Mutating a minibinder against YbeY

The target is endoribonuclease YbeY from Desulfonatronovibrio.

Target sequence: MINIEPDKYLTAWTGLSKRELKDIVRSIASELGNNDPDIDILISDDVSMRDYNQRFLGMEGPTNVLSFPEDNPDMPQCLGQLIINADAVRRESVLYGQDPVSYMVRLMVHGILHLAGFDHGPAMDEFSDKIMLTFNV

Starting binder sequence: RPAFFILRLVRYLKLFNFSPEESQEIYRKLKNPDYREEFDELMEEDGEDDEEAVKEFLEYLLEQ

Predicted structure:
């Protein structure tokens, strides 16, 4: 099951429907061999992300994405929870000269790869790039 | 299983004024599937949660 809340920020900013966002998530998970993903995606802001980051990681300041893996071997389809900072998507897409939708999808790919147990590095970057090539948005 | 586990957890961590250190410990304990299932069973989809039972459970986790 794919849950996305609140989708009004993404729809207003991206022009993507909740259905289109779920289809993107299914495509990412399918590249990982997970054809029935269970994931929650929370769309958040700088204030809440600063609180989550401090509370759970002991770090200061907002960040653009937080991943909370399920890490339950009895439920391998359960990826866990992803929190995306819509304020960060807006700022960073402008800063890097990238389309906001493409940038958000890139953050979703990175976040989902972290949920699936990938660590930062060349293998994750290569897989992320491969997945991004499958999207028209 | 109830959706948005982290959102629900943060709501209670704030409501009961748990510190960041306590919050990290509680989250780490909830990685245990048995504790997670017990937390999820306290979450009511159609009614109000039993907030005192949730508080007692989160305090119990800190003692483990």
């Amino acid at each position: 099951m794919i849950n996305i809340e609140p989708d009004k920020y993404l729809t207003a900013w991206t022009g993507l429907s909740k259905r289109e966002l779920k289809d993107i998530v299914r495509s990412i998970a399918s590249e990982l061999g997970n054809n029935d993903p269970d994931i929650d995606i929370l769309i958040s802001d700088d204030v809440s992300m600063r609180d989550y980051n401090q509370r759970f990681l002991g770090m200061e300041g907002p960040t653009n994405v937080l991943s909370f893996p399920e890490d339950n071997p009895d439920m391998p389809q359960c990826l866990g929870q992803l929190i995306i900072n819509a304020d960060a998507v807006r700022r960073e897409s402008v800063l890097y000269g990238q389309d906001p939708v493409s940038y958000m999808v890139r953050l979703m790919v990175h976040g989902i790869l972290h949920l699936a147990g990938f660590d930062h590095g060349p293998a994750m970057d290569e897989f992320s790039d491969k997945i991004m090539l499958t999207f028209n948005v | 299983r109830p959706a948005f586990f982290i959102l629900r957890l943060v709501r209670y961590l704030k409501l009961f004024n748990f510190s960041p250190e306590e919050s990290q410990e509680i989250y780490r304990k909830l990685k245990n599937p048995d504790y997670r299932e017990e937390f999820d069973e306290l979450m009511e989809e159609d009614g109000e949660d039993d907030e005192e039972a949730v508080k007692e459970f989160l305090e119990y986790l800190l003692e483990q």

Every structure and binding effect described here is predicted by computation, not measured.

Trial 1. The binder's Ser23, in its second helix, hydrogen-bonds to and rests against Arg55 on a target helix. What does S23Q do?

Prediction: The modelled interface deteriorates relative to the starting design, which remains the baseline. The variant cannot be placed reliably. Glutamine can also hydrogen-bond, but may be too long for this spot.

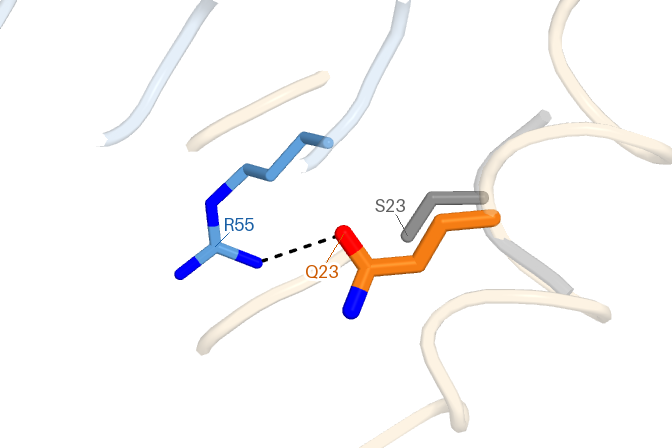
Binder mutation S23Q beside target Arg55, with the old side chain gray, the new one orange and target residues blue. Only one of the repeated predictions is pictured each time, with dashes for its possible hydrogen bonds; the description keeps to bonds found in a majority of the models.

Trial 2. In the binder, loop residue Ala3 grazes target Asn3 and Asp40, Ser23 bonds to target Arg55, and third-helix Arg36 forms a salt bridge with target Glu70. How does A3N+S23F+R36K fare?

Prediction: The modelled interface deteriorates sharply, leaving no dependable arrangement. Phenylalanine adds bulk and removes serine's hydroxyl, while lysine keeps arginine's charge with less reach. No single mutation can be blamed.

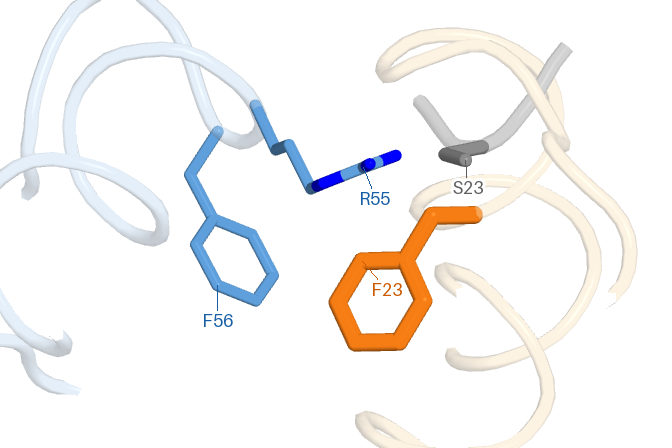
S23F with target Arg55 and Phe56.

Trial 3. Binder Ala3 makes only slight contact with Asn3 and Asp40 on the target's strands. What happens with A3R alone?

Prediction: The modelled interface improves, and A3R joins the baseline. The arginine lies against target Asp40 and forms salt bridges with it and Asp38. A long, positive side chain apparently suits an acidic patch that alanine left unused.

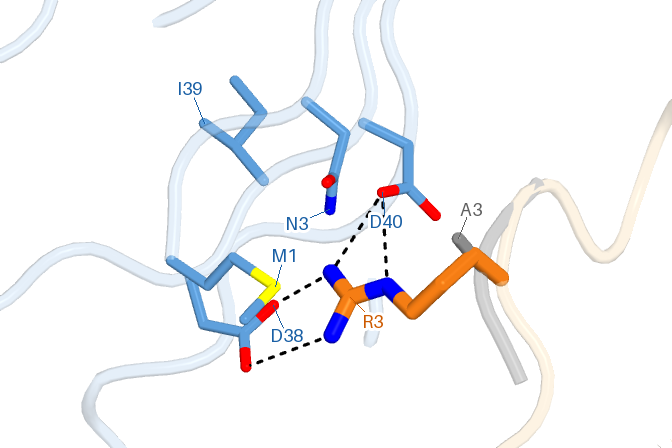
A3R with target Asn3, Asp38 and Asp40.

Trial 4. Lys14, in the binder's first helix, pairs with target Asp51, while Lys29 in its second helix has no lasting target contact. What comes of K14V+K29L?

Prediction: A large deterioration of the modelled interface follows, and the baseline stands. Val14 only brushes target Arg55, and Leu29 makes no stable contact. Losing the salt bridge may matter, as may removing positive charge opposite an acidic target.

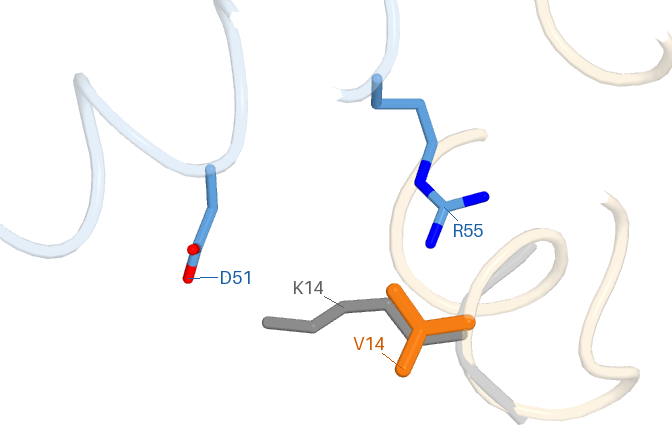
K14V with target Asp51 and Arg55.

Trial 5. Binder Arg3 pairs with target Asp38 and Asp40, and first-helix Leu13 leans on target Arg55 and Phe56. What is the effect of R3P+L13V?

Prediction: The modelled interface deteriorates, so neither mutation is kept. Pro3 scarcely meets the target, Val13 retains Arg55 but loses Phe56, and binder Arg1 leaves target Met75. The missing salt bridges are a plausible cause, though this pair does not isolate them.

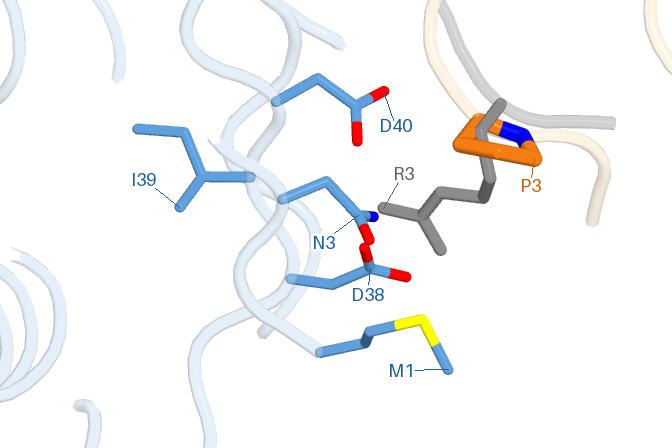
R3P with target Asn3, Asp38 and Asp40.

Trial 6. The binder's first-helix Ile6 sits against target Phe68 and Gln81, bonding to the latter through the backbone. Binder loop residue Phe18 makes a backbone hydrogen bond to target Arg55, and second-helix Gln24 touches target Phe56. Where does I6K+F18M+Q24S lead?

Prediction: The modelled interface deteriorates greatly, and the binder's position becomes uncertain. Putting a charge against the ring of Phe68 could be costly, although the other mutations may contribute.

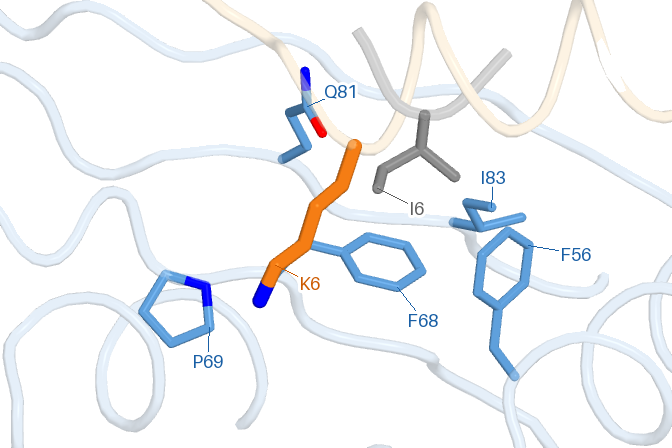
I6K with target Phe56, Phe68 and Gln81.

Trial 7. In the binder's first helix, Leu7 skims target Leu42, Tyr52 and Gln81, while Val10 nestles against target Tyr52 and Phe56. What does L7Y+V10H bring?

Prediction: The modelled interface improves, and both mutations enter the baseline. Tyr7 settles on Leu42, and His10 keeps the aromatic contacts while hydrogen-bonding to target Asp51. Binder Ile6 gains target Tyr52, and binder Pro20 and Gln24 reach target Gln54. Fuller packing and the new bond probably help, but the credit cannot be divided. Some contacts disappear, including binder Lys14's salt bridge to Asp51, so that bridge is evidently dispensable here.

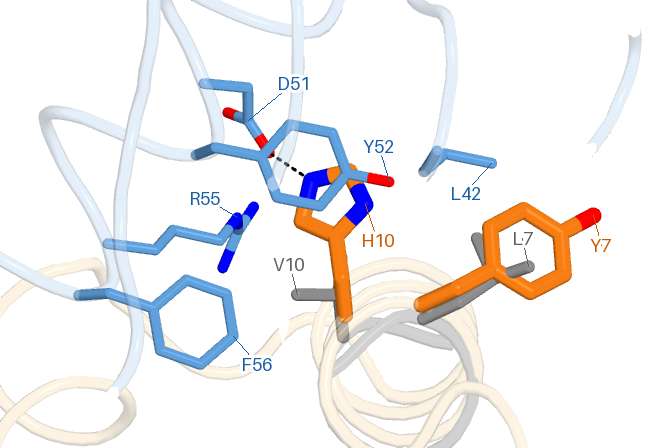
L7Y+V10H with target Leu42, Asp51, Tyr52 and Phe56.

Trial 8. Binder Arg3 pairs with target Asp38 and Asp40 and touches target Met1. Pro20, in the binder's second helix, meets target Gln54, and binder Arg36 pairs with target Glu70. How does R3M+P20E+R36Q turn out?

Prediction: The modelled interface deteriorates severely, with no trustworthy placement. Each mutation makes the binder more negative, which probably works against it near the target's acidic residues.

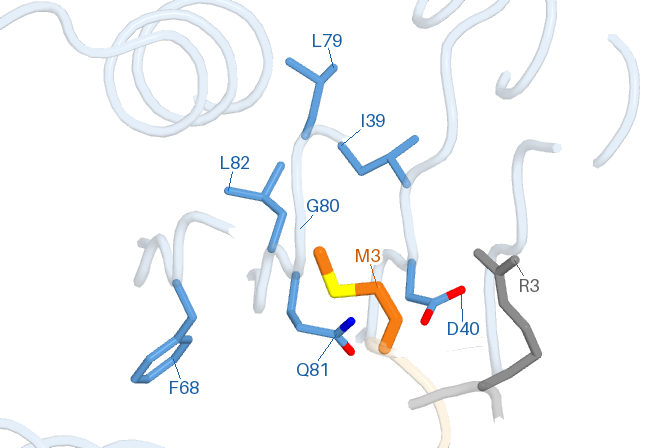
R3M, with the variant laid onto the earlier design's pose, near target Asp40, Phe68 and Gln81.

Trial 9. Binder Arg36 reaches Glu70, on a target loop, through a salt bridge. What does R36L do by itself?

Prediction: This one mutation makes the modelled interface deteriorate steeply, and it is discarded. Leu36 finds no steady partner, and binder Arg3 loses its packing against target Met1 and Asp40. The salt bridge appears to be an anchor that a hydrocarbon side chain cannot replace.

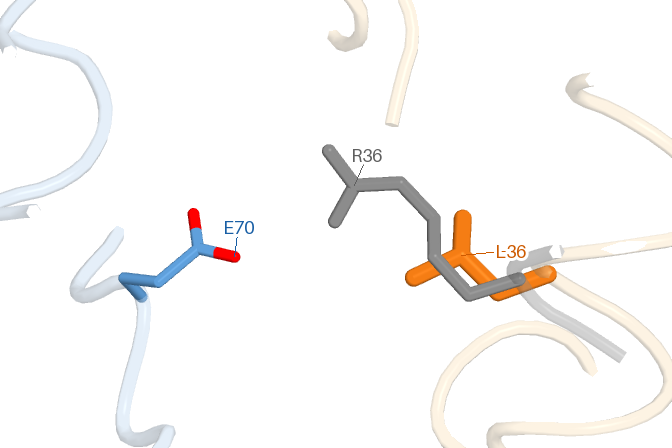
R36L with target Glu70.

Trial 10. Binder loop residue Phe4 lies across target Asn3, Glu5 and Asp40, with a backbone hydrogen bond to Asp40. First-helix Leu9 touches target Phe56, and binder Gln24 bonds to the backbone of target Gln54 and Arg55. What follows from F4N+L9A+Q24L?

Prediction: The modelled interface deteriorates heavily, and no convincing complex emerges. The mutations remove an aromatic ring, a hydrophobic contact and a hydrogen-bonding side chain together, so any of these losses could be responsible.

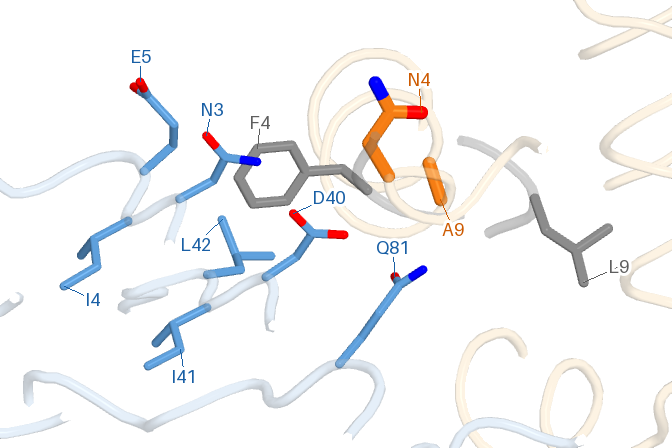
F4N+L9A with target Asn3, Glu5, Asp40 and Leu42.

Trial 11. Binder Arg3 engages target Asp38 and Asp40, and binder Ser23 bonds to target Arg55. What is the result of R3L+S23K?

Prediction: There is a large deterioration in the modelled interface, and the binder's location is unresolved. Leucine cannot form salt bridges, and lysine brings length and like charge toward Arg55. Every replacement for Ser23 so far has been larger, which suggests limited room.

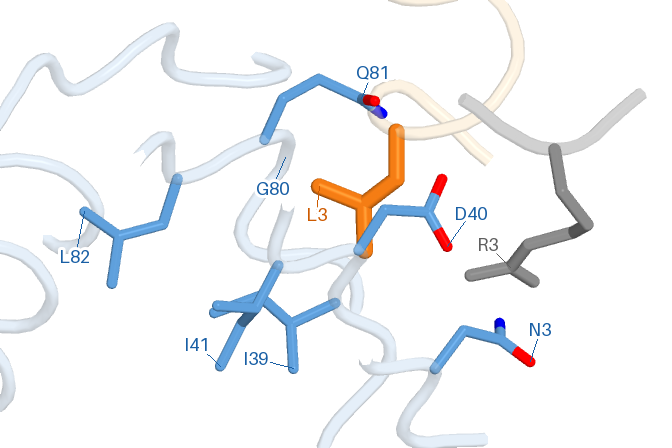
R3L, with the variant laid onto the earlier design's pose, near target Asn3, Asp40 and Gln81.

Trial 12. Besides Arg3 at the acidic patch, the binder has first-helix Phe5 making a backbone hydrogen bond to target Gln81, and Leu9 against target Phe56. How does R3T+F5S+L9Q compare?

Prediction: The modelled interface deteriorates markedly. Ser5 keeps the backbone bond and Gln9 still touches Phe56, but Thr3 contacts only target Asn3. Binder Arg36 also parts from target Glu70. The lost charge pairs are the most visible explanation, though two hydrophobic side chains go as well.

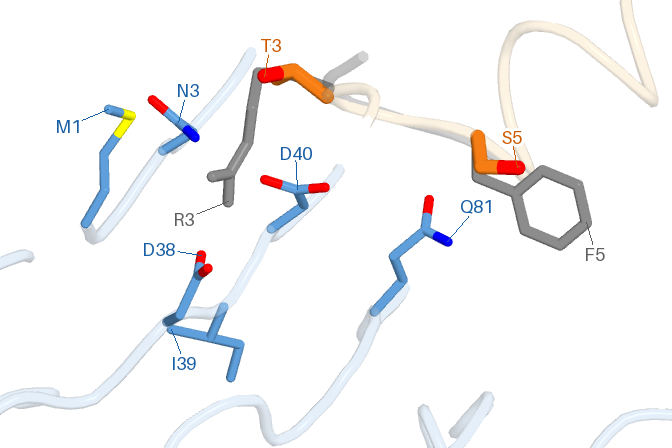
R3T+F5S with target Asn3, Asp38, Asp40 and Gln81.

Trial 13. Binder Leu13 touches target Phe56, binder Gln24 bonds to the backbone of target Gln54 and Arg55, and second-helix Arg28 has no regular partner on the target. What does L13A+Q24H+R28Q do?

Prediction: The modelled interface improves, and all three mutations pass into the baseline. His24 gives up the Gln54 bond, keeps the backbone bond to Arg55 and rests on target Leu57. Ala13 only grazes Arg55, Gln28 stays unengaged, and binder Arg1 regains target Met75. The histidine's new packing may help, but no mutation is isolated. A large side chain at position 13 seems unnecessary.

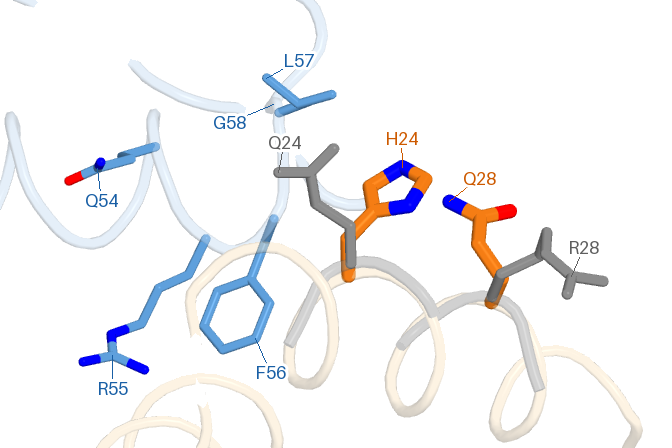
Q24H+R28Q with target Gln54, Arg55 and Leu57.

Trial 14. Arg1, in the binder's opening loop, forms a salt bridge with target Glu70 and lies against target Met75. What happens with R1F?

Prediction: The modelled interface deteriorates, and the baseline keeps its arginine. Phe1 holds no lasting contact, even with hydrophobic Met75. Charge pairing probably holds this end of the chain in place.

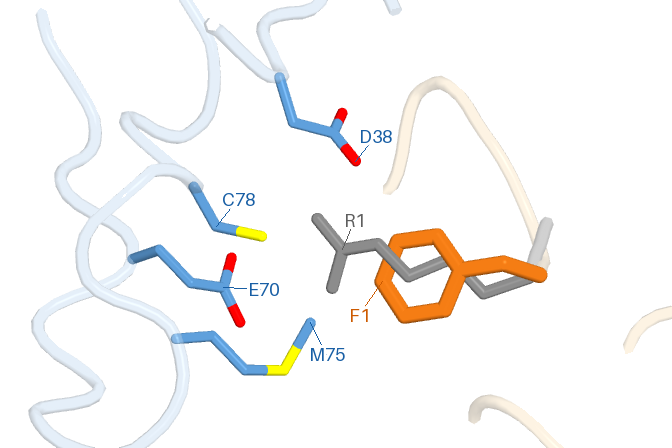
R1F with target Glu70, Met75 and Cys78.

Trial 15. Binder Leu9 rests on target Phe56, and binder Pro20 sits against target Gln54 and Arg55. What comes of L9R+P20S?

Prediction: The modelled interface deteriorates badly, and the complex cannot be reliably positioned. Arginine puts charge into a hydrophobic contact, while serine lacks proline's rigid ring. Either could disturb the fit around the target helix.

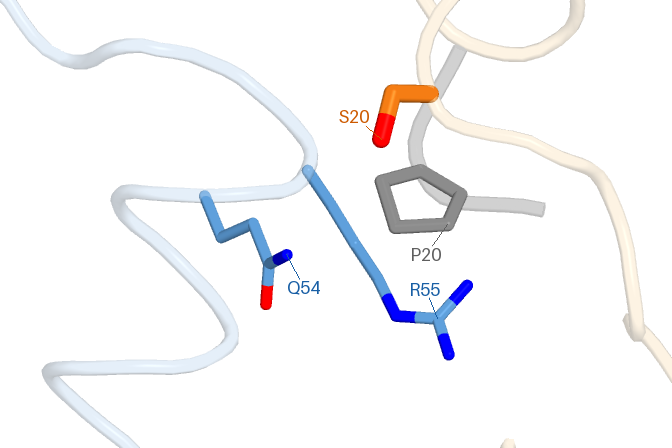
P20S, with the variant laid onto the earlier design's pose, near target Gln54 and Arg55.

Trial 16. Binder Phe4 covers target Asn3, Glu5 and Asp40. Binder Ile6 sits among target Tyr52, Phe56, Phe68 and Gln81, and binder Lys14 now only skims target Asp51 and Arg55. How does F4W+I6E+K14R fare?

Prediction: The deterioration of the modelled interface is large, with no credible placement. Glutamate, like lysine earlier, may be ill suited to the aromatic surroundings of position 6, though neither was tested alone. Tryptophan's bulk is another possibility.

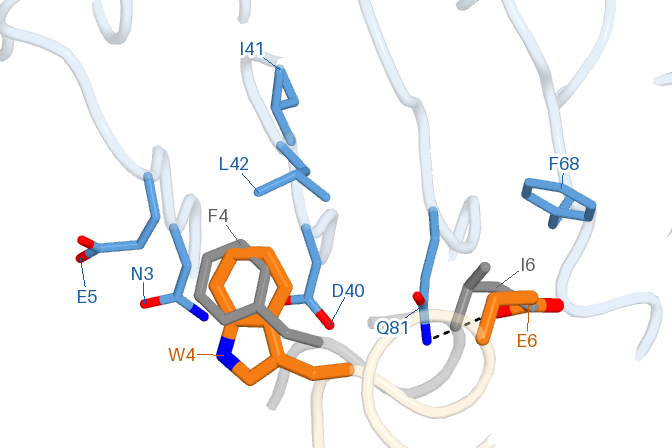
F4W+I6E with target Glu5, Asp40, Phe68 and Gln81.

Trial 17. Binder Arg3 pairs with target Asp38 and Asp40, while binder His10 hydrogen-bonds to target Asp51 and touches target Tyr52 and Phe56. What does R3N+H10F do?

Prediction: The modelled interface deteriorates strongly, and both mutations are dropped. Asn3 of the binder hardly reaches the target, and binder Arg1 loses target Met75. Phe10 contacts Asp51, Tyr52, Arg55 and Phe56, but its ring cannot make histidine's hydrogen bond. Broader packing apparently does not offset the lost polar interactions.

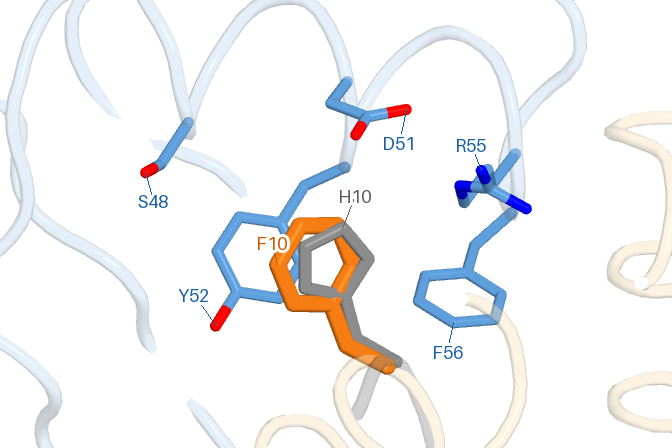
H10F with target Asp51, Tyr52, Arg55 and Phe56.

The best design overall comes from trial 13 and carries A3R+L7Y+V10H+L13A+Q24H+R28Q. Its modelled interface is confidently placed and greatly improved over the start.

Final binder sequence: RPRFFIYRLHRYAKLFNFSPEESHEIYQKLKNPDYREEFDELMEEDGEDDEEAVKEFLEYLLEQ

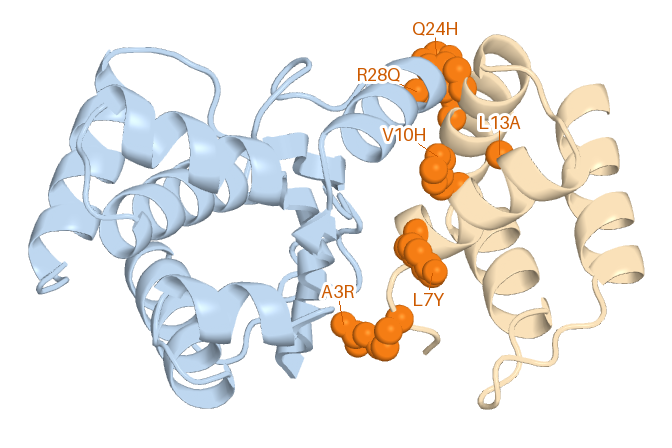
The final complex, with the target pale blue, the binder pale orange and side chains that differ from the start as orange spheres.

Against this target, the predictions favor positive charges placed at specific acidic sites: binder Arg3 at target Asp38 and Asp40, and binder Arg1 and Arg36 at target Glu70. Single mutations support each of these arginines.

Between those sites, they favor hydrophobic packing: binder Ile6, Leu9 and Tyr27 against the aromatic surface formed by target Tyr52, Phe56 and Phe68, with binder Phe4 and Tyr7 on the target's strands. Around the target helix, they favor binder His10 bonding to Asp51, a small Ser23 bonding to Arg55, Pro20 against Gln54 and His24 reaching Leu57. Apart from Ser23, these preferences rest on combined mutations or modelled contacts and are less certain.

The predictions argue against neutral replacements for the anchoring arginines, larger side chains at binder position 23 and, more tentatively, charges at binder positions 6 and 9.